The starting design is a nanobody (VHH) of 119 residues, and its target is a DUF3846 domain-containing protein from Nakamurella, of which the sequence here may be a single domain. At the outset the nanobody has no well-defined way of sitting on the target, so there is no interface to inspect yet. Every structure and every change in binding described here is predicted by computation, and none is measured.

Target sequence: MATEDTVLVIDSDGSATTVAWPAPEDGRQEALHRALGSAQAKMLRCGKGILGFFDQDGERSGRAPNSFATRAFAEQGIELGDPIFGPVVFARNPSKGSIVKALTDAQAANLLVVTGARLTG

Starting nanobody: QVKLQESGGGLVQPGESLTLSCAVSVRVSSLDRMGWYRQAPGKQREMVASIFIVGIINYLDSVKGRFTVSRDNTKNTVKLQMNSLKPEDTAIYYCNADLQIGTRLYDYWGQGTQVTVSS

In silico complex, binder last:
């Protein structure tokens, strides 16, 4: 059993990877920035305590549409006008405080099921 | 309706500091993301700093270490502390906020405040 907290990154090709979510909260901004490849992040609530982060300029930057990650939002009844472009980082909405938390194992498993993304690592 | 009003802009010398403030017509804790953008003449608007309600903070690489974004819940404001200012920081600075209600997405902007760093 891993002792390290993680978030899930779902890419446009349907691949999913777990990414370490640092215990020191200062490291989480950098981890998010690195996973997205962009400082221009946007956040959407995905329901069931899950947040999705993505590059708000992804289409303009030429990134591929991400039908896999978009499906997670559609499962919750959220219909986006445009697809999400590029990788999406899924994390847990904090119940208190303001700090994005790692996913539970159940949340990560559910995301893989509803999106059809496949773990590659 | 969310209204944003910037203040604190002005003319300064290189190496000096300014604090920009954005007064918000709703509780800042009710917004999903607040941030600062800037636009210099003839250039595209660019994100300078943003702070998500969930604790993530992002900075433009060229301002990292010099600028600090924060929320002040007591004064119901979002601030941008700008230290070690350079002529390249000259721009109109805009406060911005995002809000998601259900499936609807909302985006709010202030009118901007001028920051000029003499060269």
């Amino acid at each position: 059993m891993a002792t390290e907290d993680t978030v899930l990154v779902i890419d446009s090709d349907g691949s999913a990877t777990t990414v370490a979510w640092p215990a020191p909260e200062d490291g989480r901004q950098e981890a998010l920035h690195r996973a997205l490849g962009s400082a221009q992040a946007k956040m959407l609530r995905c329901g069931k305590g899950i947040l999705g982060f993505f590059d708000q300029d992804g289409e303009r930057s030429g990134r591929a549409p991400n039908s896999f990650a978009t499906r997670a939002f559609a499962e919750q009844g959220i219909e986006l006008g445009d697809p999400i472009f590029g990788p999406v980082v899924f994390a847990r909405n904090p119940s208190k405080g303001s700090i994005v938390k790692a996913l539970t194992d159940a949340q990560a498993a559910n995301l893989l099921v509803v999106t059809g993304a496949r773990l590659t690592g | 309706q969310v209204k944003l009003q910037e203040s604190g802009g002005g003319l300064v010398q290189p190496g000096e500091s300014l604090t920009l403030s954005c007064a918000v017509s709703v509780r800042v804790s009710s917004l999903d993301r607040m941030g600062w953008y800037r636009q210099a003449p003839g250039k595209q608007r660019e994100m300078v700093a943003s702070i998500f309600i969930v604790g993530i903070i992002n900075y433009l690489d060229s301002v990292k270490g010099r600028f600090t974004v924060s929320r002040d819940n007591t004064k119901n404001t979002v601030k941008l502390q700008m230290n070690s200012l350079k002529p390249e920081d000259t721009a109109i600075y805009y406060c911005n906020a995002d809000l998601q209600i259900g499936t609807r997405l909302y985006d709010y902007w202030g009118q901007g405040t001028q920051v000029t760093v003499s060269s």

Residues are numbered sequentially along each chain, without an antibody numbering scheme. Each round makes one edit to the reference, meaning the best design so far.

## Round 1: D98->Y

What D98->Y, in the binder's CDR3, does to predicted binding is strengthen it. With aspartate here the binder has no settled placement, whereas the tyrosine rests against L44, in a strand of the target. An aromatic ring offers a leucine far more nonpolar surface than a small carboxylate does, which plausibly helps anchor the binder. The edit is kept, and this design becomes the reference.

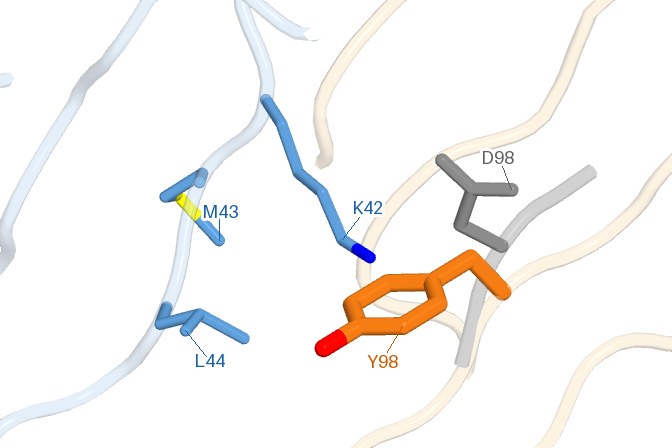
D98->Y beside target K42, M43 and L44, with the old side chain in gray, the new one in orange and the target's residues in blue. Throughout, dashed lines are the polar contacts of just the one model drawn; the text follows the consensus of the predictions, so the two can differ.

## Round 2: I56->L

I56->L, in CDR2, comes next, and predicted binding holds about level. The isoleucine lies against Q29 and L32 in a target helix. The leucine keeps Q29, gives up L32 and reaches the target's R28, F53, I99 and V100. Elsewhere, binder R33, F52 and V54 gain contacts while binder N58 and T103 lose some. This largely nonpolar patch seems to accept either isomer, and the reference keeps I56.

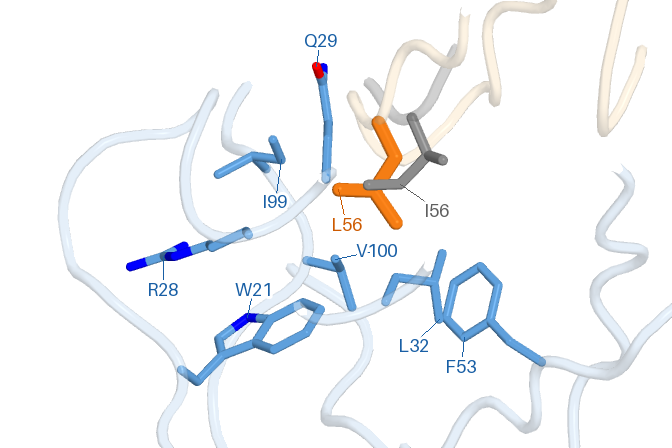
I56->L among target R28, Q29, L32, F53, I99 and V100.

## Round 3: L99->R

In terms of binding the target, L99->R in CDR3 is predicted to make the binder superior to the reference. Neither side chain touches the target consistently. The new contacts are elsewhere: binder R33 hydrogen-bonds to the backbone of target A41, and the backbone of binder Q100 to target R45. The benefit is therefore probably indirect, perhaps a change in how CDR3 sits against the target's strand. R99 is carried forward.

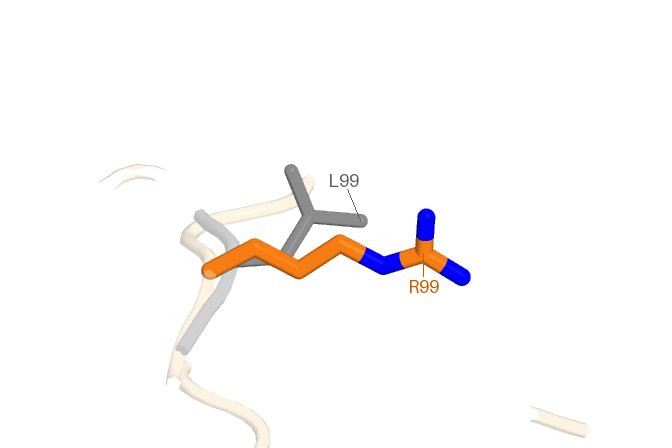
L99->R, with no target residue near enough to be drawn.

## Round 4: L105->N

The L105->N variant is predicted to show much weaker binding than the reference. This CDR3 leucine leans on target L44, and with asparagine the binder can no longer be placed reliably. A polar amide may be an awkward neighbour for a leucine, or it may disturb the loop itself, but the contacts cannot tell us which. The edit is dropped.

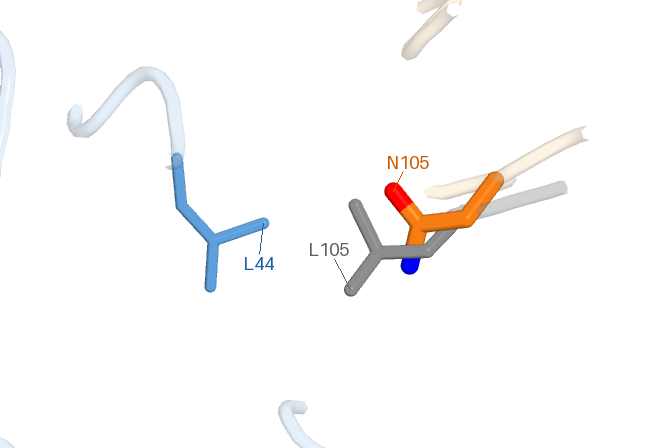
L105->N next to target L44.

## Round 5: G55->N

With G55->N in place in CDR2, predicted binding is much weaker than for the reference. The glycine makes a backbone-to-backbone hydrogen bond with S98, in a target loop. The asparagine still hydrogen-bonds to S98, but the backbone pairing is gone, and neighbouring binder V54 lets go of target L51. This suggests a less favorable seating of CDR2, though these modest changes hardly account for so large a fall. G55 stays.

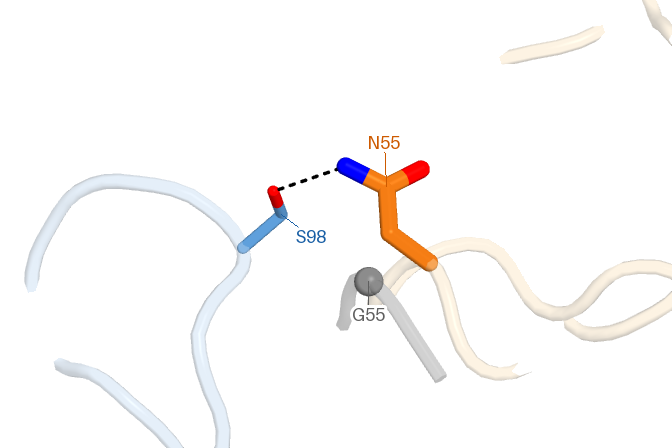
G55->N next to target S98.

## Round 6: N58->Q

What N58->Q, also in CDR2, does to predicted binding is weaken it. The asparagine touches and hydrogen-bonds to H33 in a target helix. With glutamine the whole binder docks differently, and residue 58 ends up bonded to the backbone of target R45 and lying against target I78 and L80. The longer amide may not fit the original spot, but with the whole pose changed, no single contact can be blamed. The reference keeps N58.

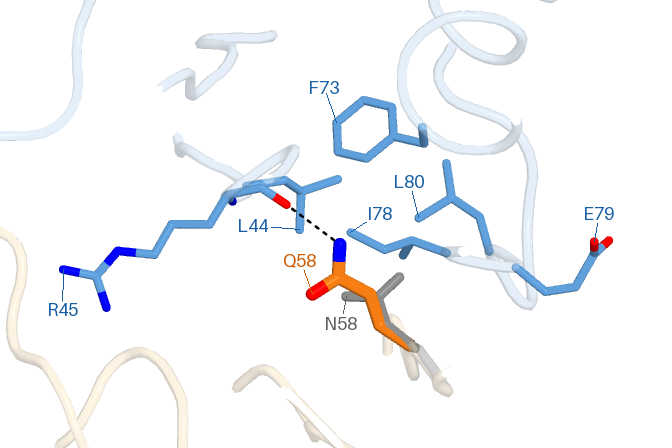
N58->Q near target R45, I78 and L80, with the old binder laid onto the new pose.

## Round 7: Y98->F

For Y98->F, the prediction is that binding holds. In the current reference, the tyrosine lies along target K42 and hydrogen-bonds to the backbone of target M43. Phenylalanine cannot make that bond, but it touches both K42 and L44, while binder D32 loses its contact with M43. Read alongside round 1, this suggests that the ring matters more than the hydroxyl. Y98 remains.

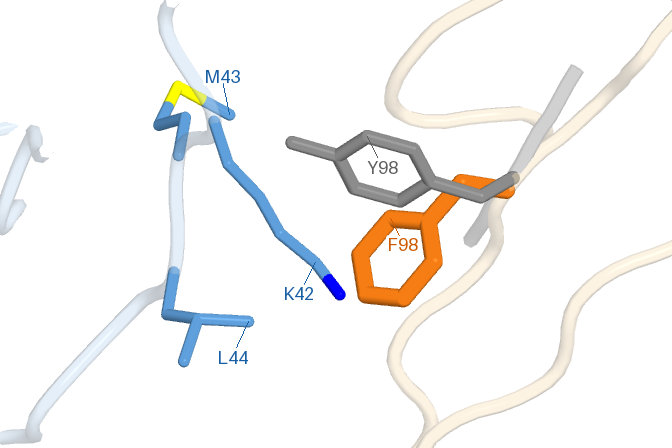
Y98->F beside target K42, M43 and L44.

## Round 8: T103->L

As a binder of this target, the T103->L variant is predicted to be far inferior to the reference. The threonine, in CDR3, nestles against G77 and I78 in a target loop, and its backbone pairs with that of target E79. With leucine, no dependable pose emerges. Backbone pairing needs the two chains to lie close together, and leucine's shape may interfere with that approach. The edit is discarded.

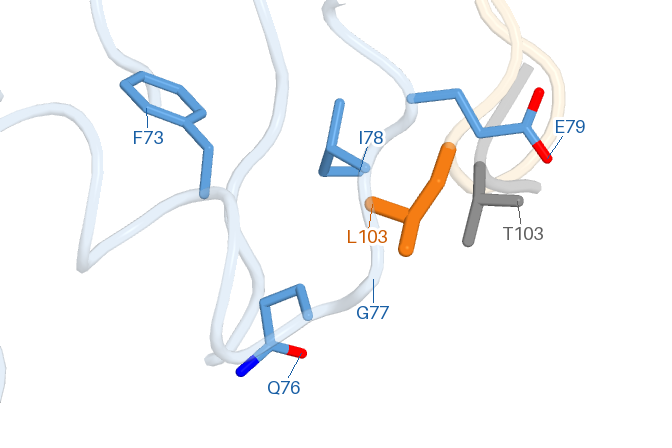
T103->L near target G77, I78 and E79, with the variant laid onto the earlier design's pose.

## Round 9: V54->F

The V54->F variant is expected to bind much more weakly than the reference. This CDR2 valine sits in a nonpolar pocket formed by target M43, L51, P94 and V100. Phenylalanine touches all of these plus target S98, and binder N58 gains target A41. However, binder G55 loses its backbone pairing with S98, binder I56 leaves target Q29, and binder Q100 loses its bond to target R45. The ring is probably too large and props the interface open, so V54 stays.

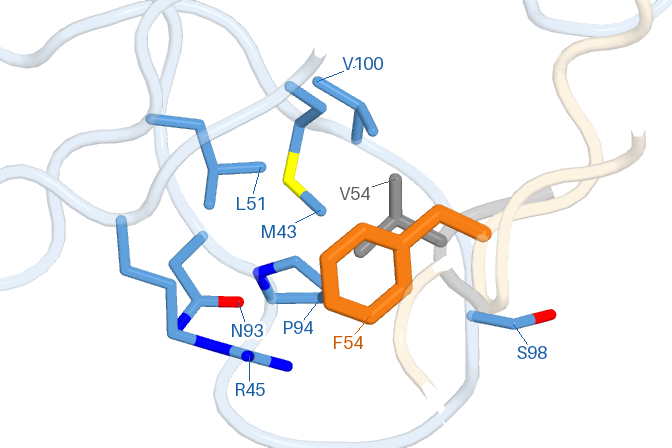
V54->F among target M43, L51, P94, S98 and V100.

## Round 10: I56->R

With I56->R in place, modelled binding falls far below that of the reference. The isoleucine at this stage contacts target Q29, F53 and V100, and arginine leaves the binder without a convincing placement. Since leucine is tolerated here, the likely trouble is a long, charged side chain in a patch suited to a compact hydrocarbon. I56 is retained.

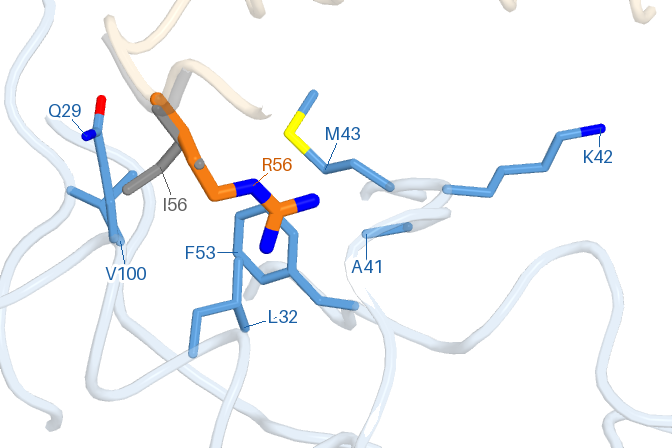
I56->R near target Q29, F53 and V100, with the variant laid onto the earlier design's pose.

## Round 11: T103->Y

What T103->Y does to predicted binding is weaken it. The tyrosine rests on target I78 and E79, but gives up threonine's contact with G77 and its backbone pairing with E79. Binder R104 also loses its salt bridge to E79, and framework residue Q44 its hydrogen bond to target R60. Binder I56 trades target Q29 for W21, and binder F52 and Q100 gain contacts. These gains apparently do not make up for the polar bonds lost, and the edit is dropped.

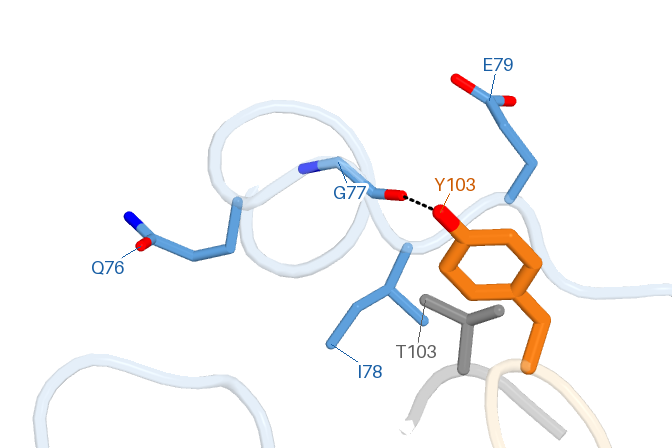
T103->Y beside target Q76, G77, I78 and E79.

## Round 12: T103->K

Turning to T103->K, predicted binding holds about steady. Lysine keeps the contact with target G77 and the backbone pairing with target E79, though it leaves I78, and binder V54 slips off target L51. Length alone is evidently no obstacle here: a slender, flexible chain seems to let the backbones meet where leucine and tyrosine do not. With nothing gained, T103 stays.

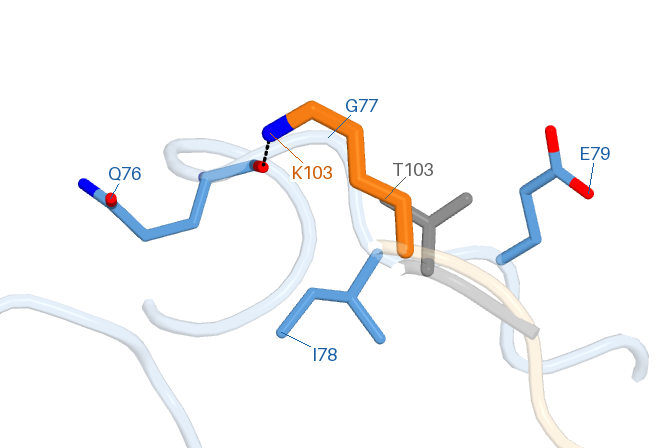
T103->K beside target Q76, G77, I78 and E79.

## Round 13: R104->N

In terms of predicted binding, R104->N in CDR3 leaves the design far inferior to the reference. The arginine lies against target E79 and forms a salt bridge with it, while the short, neutral asparagine makes no lasting contact. Binder T103 also loses target G77 and its backbone pairing with E79, and binder Q100 loses its bond to target R45. The charge pair may help hold this whole stretch of CDR3 in place. R104 is kept.

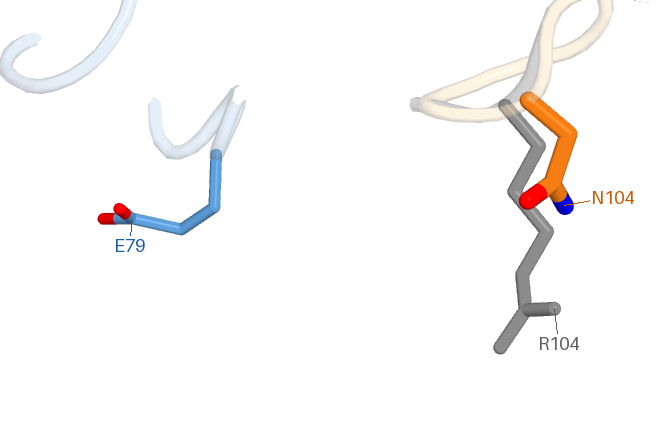
R104->N next to target E79.

## Round 14: D32->I

The D32->I variant is expected to bind much more weakly than the reference. This CDR1 aspartate touches target M43 and forms a salt bridge with target R45, both in the same strand. With isoleucine, the binder's position becomes uncertain. A hydrocarbon cannot answer an arginine's charge, so the lost salt bridge is the likeliest cause. D32 remains.

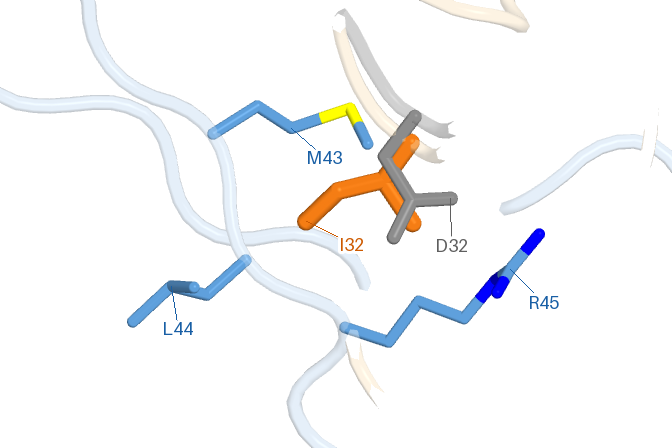
D32->I beside target M43, L44 and R45.

## Round 15: R33->T

With R33->T in place in CDR1, predicted binding is much stronger than for the reference. The arginine hydrogen-bonds to target Q56 and the backbone of target A41, whereas threonine merely grazes target M43. Binder F52 now meets target F53, and binder Y98 meets target L44. Lost are the contacts of binder D32 and Y98 with M43, and the backbone pairing of binder G55 with target S98.

A tally of hydrogen bonds would point the wrong way here. One reading is that the bulky arginine crowds the interface, near the target's positive K42, and that removing it lets the aromatic side chains settle. This design becomes the reference.

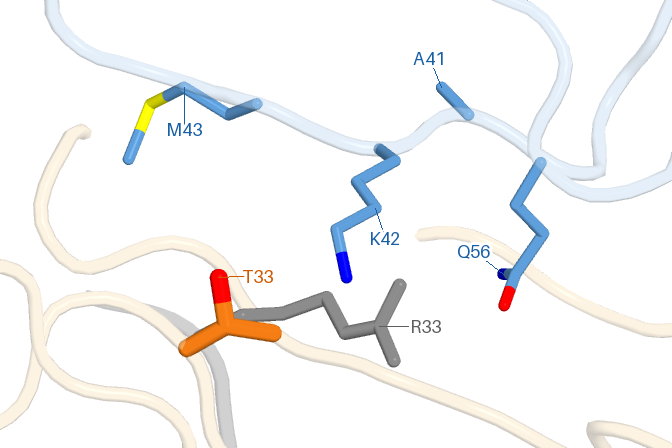
R33->T near target A41, K42, M43 and Q56.

## Round 16: T103->V

What T103->V does to predicted binding is weaken it. The binder adopts a different pose, and residue 103 leaves the target's G77 to E79 loop. The valine instead lies among target W21, R28, Q29 and L32, with its backbone hydrogen-bonded to target Q29 and V100. Valine is nearly threonine's shape, so bulk cannot be the whole story. Since lysine is tolerated, the original site may prefer a slim or small side chain with a polar tip. T103 stays.

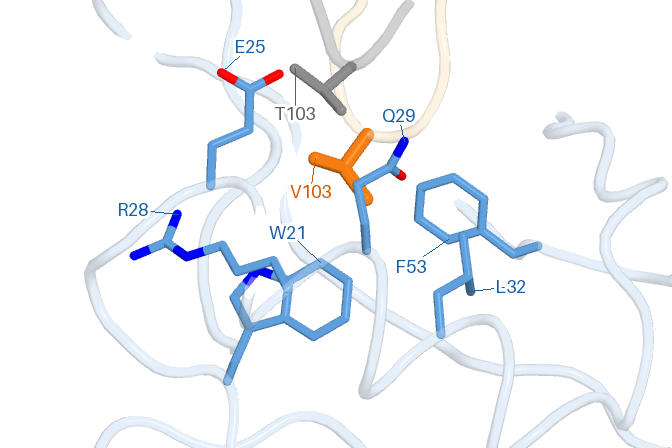
T103->V near target W21, R28, Q29 and L32, with the old binder laid onto the new pose.

## Round 17: L105->I

Next is L105->I, for which predicted binding holds. The leucine now touches target L44, I78 and L80, and isoleucine keeps only L44. Meanwhile binder Q44 comes to rest on target R60, and binder Y98 regains its hydrogen bond to the backbone of target M43. These changes may offset one another, and the reference keeps L105.

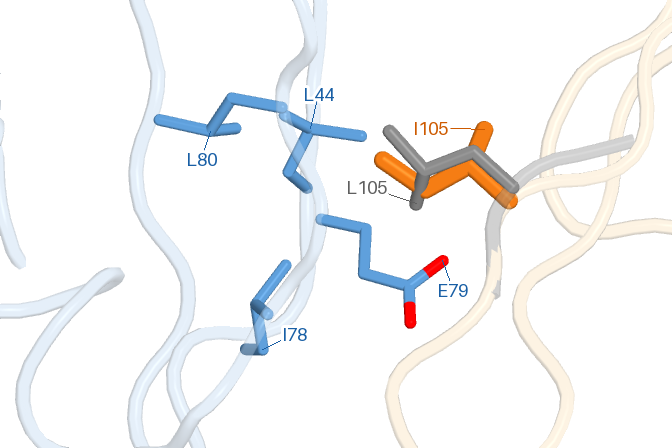
L105->I among target L44, I78, E79 and L80.

## Round 18: L105->G

In terms of modelled binding, L105->G puts the design on par with the reference. Glycine gives up the leucine's contacts with target L44, I78 and L80. Binder Q100 picks up L44, and binder V54 loses target M43. The leucine's packing thus looks dispensable in this reference, so lost packing is an insufficient explanation for round 4. That result may reflect asparagine itself, or the earlier design, which still had R33. L105 stays.

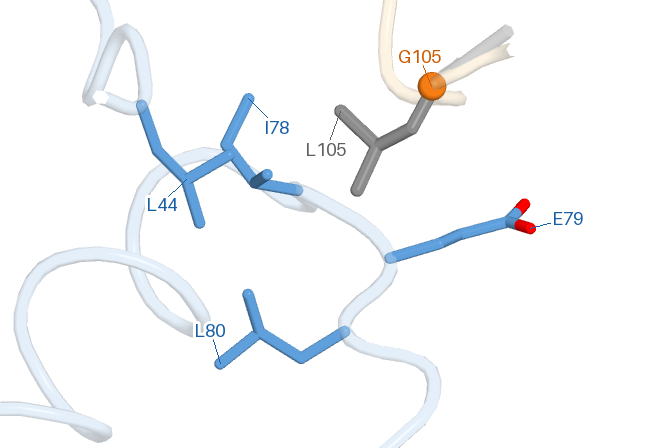
L105->G among target L44, I78, E79 and L80.

## Round 19: G55->D

The G55->D variant is predicted to show stronger binding than the reference. The glycine by now only brushes target Q29 and S98. Aspartate forms a salt bridge with target R28, restores the backbone pairing with S98, lies against target S98 and I99, and hydrogen-bonds to the backbone of target V100. Binder Q44 also settles against target R60, while binder I56 leaves target F53.

The similarly sized asparagine fares poorly in round 5, which points to the negative charge as the useful feature. That comparison is imperfect, because R33->T has been added in between. The edit is kept.

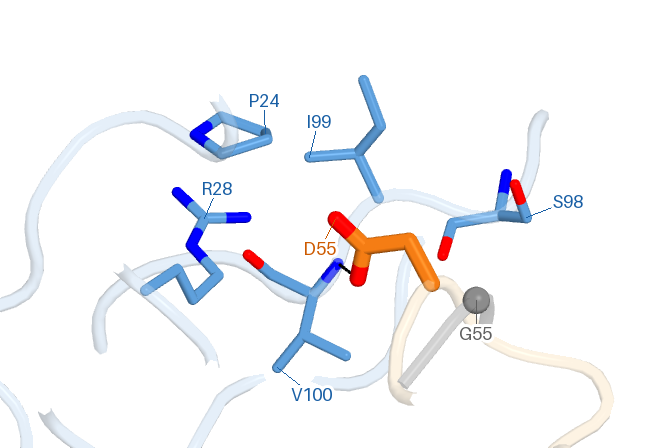
G55->D among target P24, R28, S98, I99 and V100.

## The resulting design

The best design overall is R33->T + G55->D + D98->Y + L99->R. It is predicted to bind far better than the starting nanobody, and its modelled interface is well defined.

Final nanobody: QVKLQESGGGLVQPGESLTLSCAVSVRVSSLDTMGWYRQAPGKQREMVASIFIVDIINYLDSVKGRFTVSRDNTKNTVKLQMNSLKPEDTAIYYCNAYRQIGTRLYDYWGQGTQVTVSS

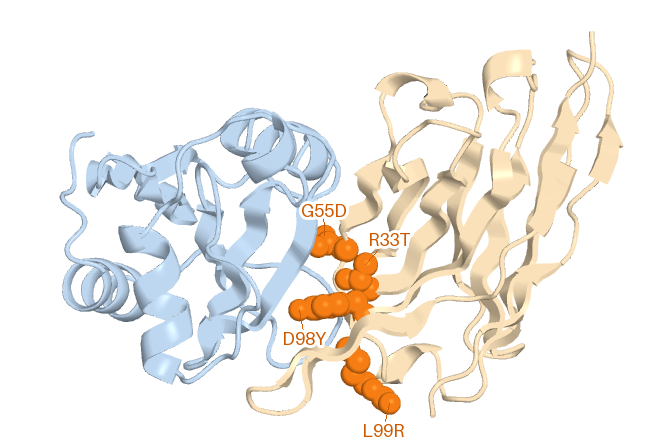
The whole final complex, with the target in pale blue, the binder in pale orange and the side chains that differ from the start as orange spheres.

## What this target wants from a binder

Along the target's A41 to R45 strand, the predictions favor an aromatic ring at binder position 98, against K42 and L44, and an aspartate at binder position 32, facing R45. Binder F52 and Q100 also line this strand. Threonine is much preferred to arginine at binder position 33, and arginine at binder position 99 seems to help indirectly.

In CDR2, they favor a small hydrophobic residue at position 54, against target M43, P94 and V100, and an aspartate at 55, facing target R28. Isoleucine or leucine suits position 56, beside the target's R28 to L32 helix, and asparagine suits 58, bonded to target H33. The binder's framework contributes too, with Y37, Q44 and M47 meeting target Q56, R60 and Q40 respectively.

At the target's G77 to E79 loop, they favor threonine or lysine at binder position 103, with the backbone pairing to E79 intact. Arginine is favored at binder position 104, although its salt bridge is not among the final design's contacts. Binder position 105 appears permissive once T33 is present.

The edits that the predictions disfavor in the binder are a hydrophobe in place of D32, a bulky ring at 54, arginine at 56, glutamine at 58, leucine, valine or tyrosine at 103, and asparagine at 55, 104 or 105. Overall, they favor matched charges and side chains that fit the space available over simply adding contacts.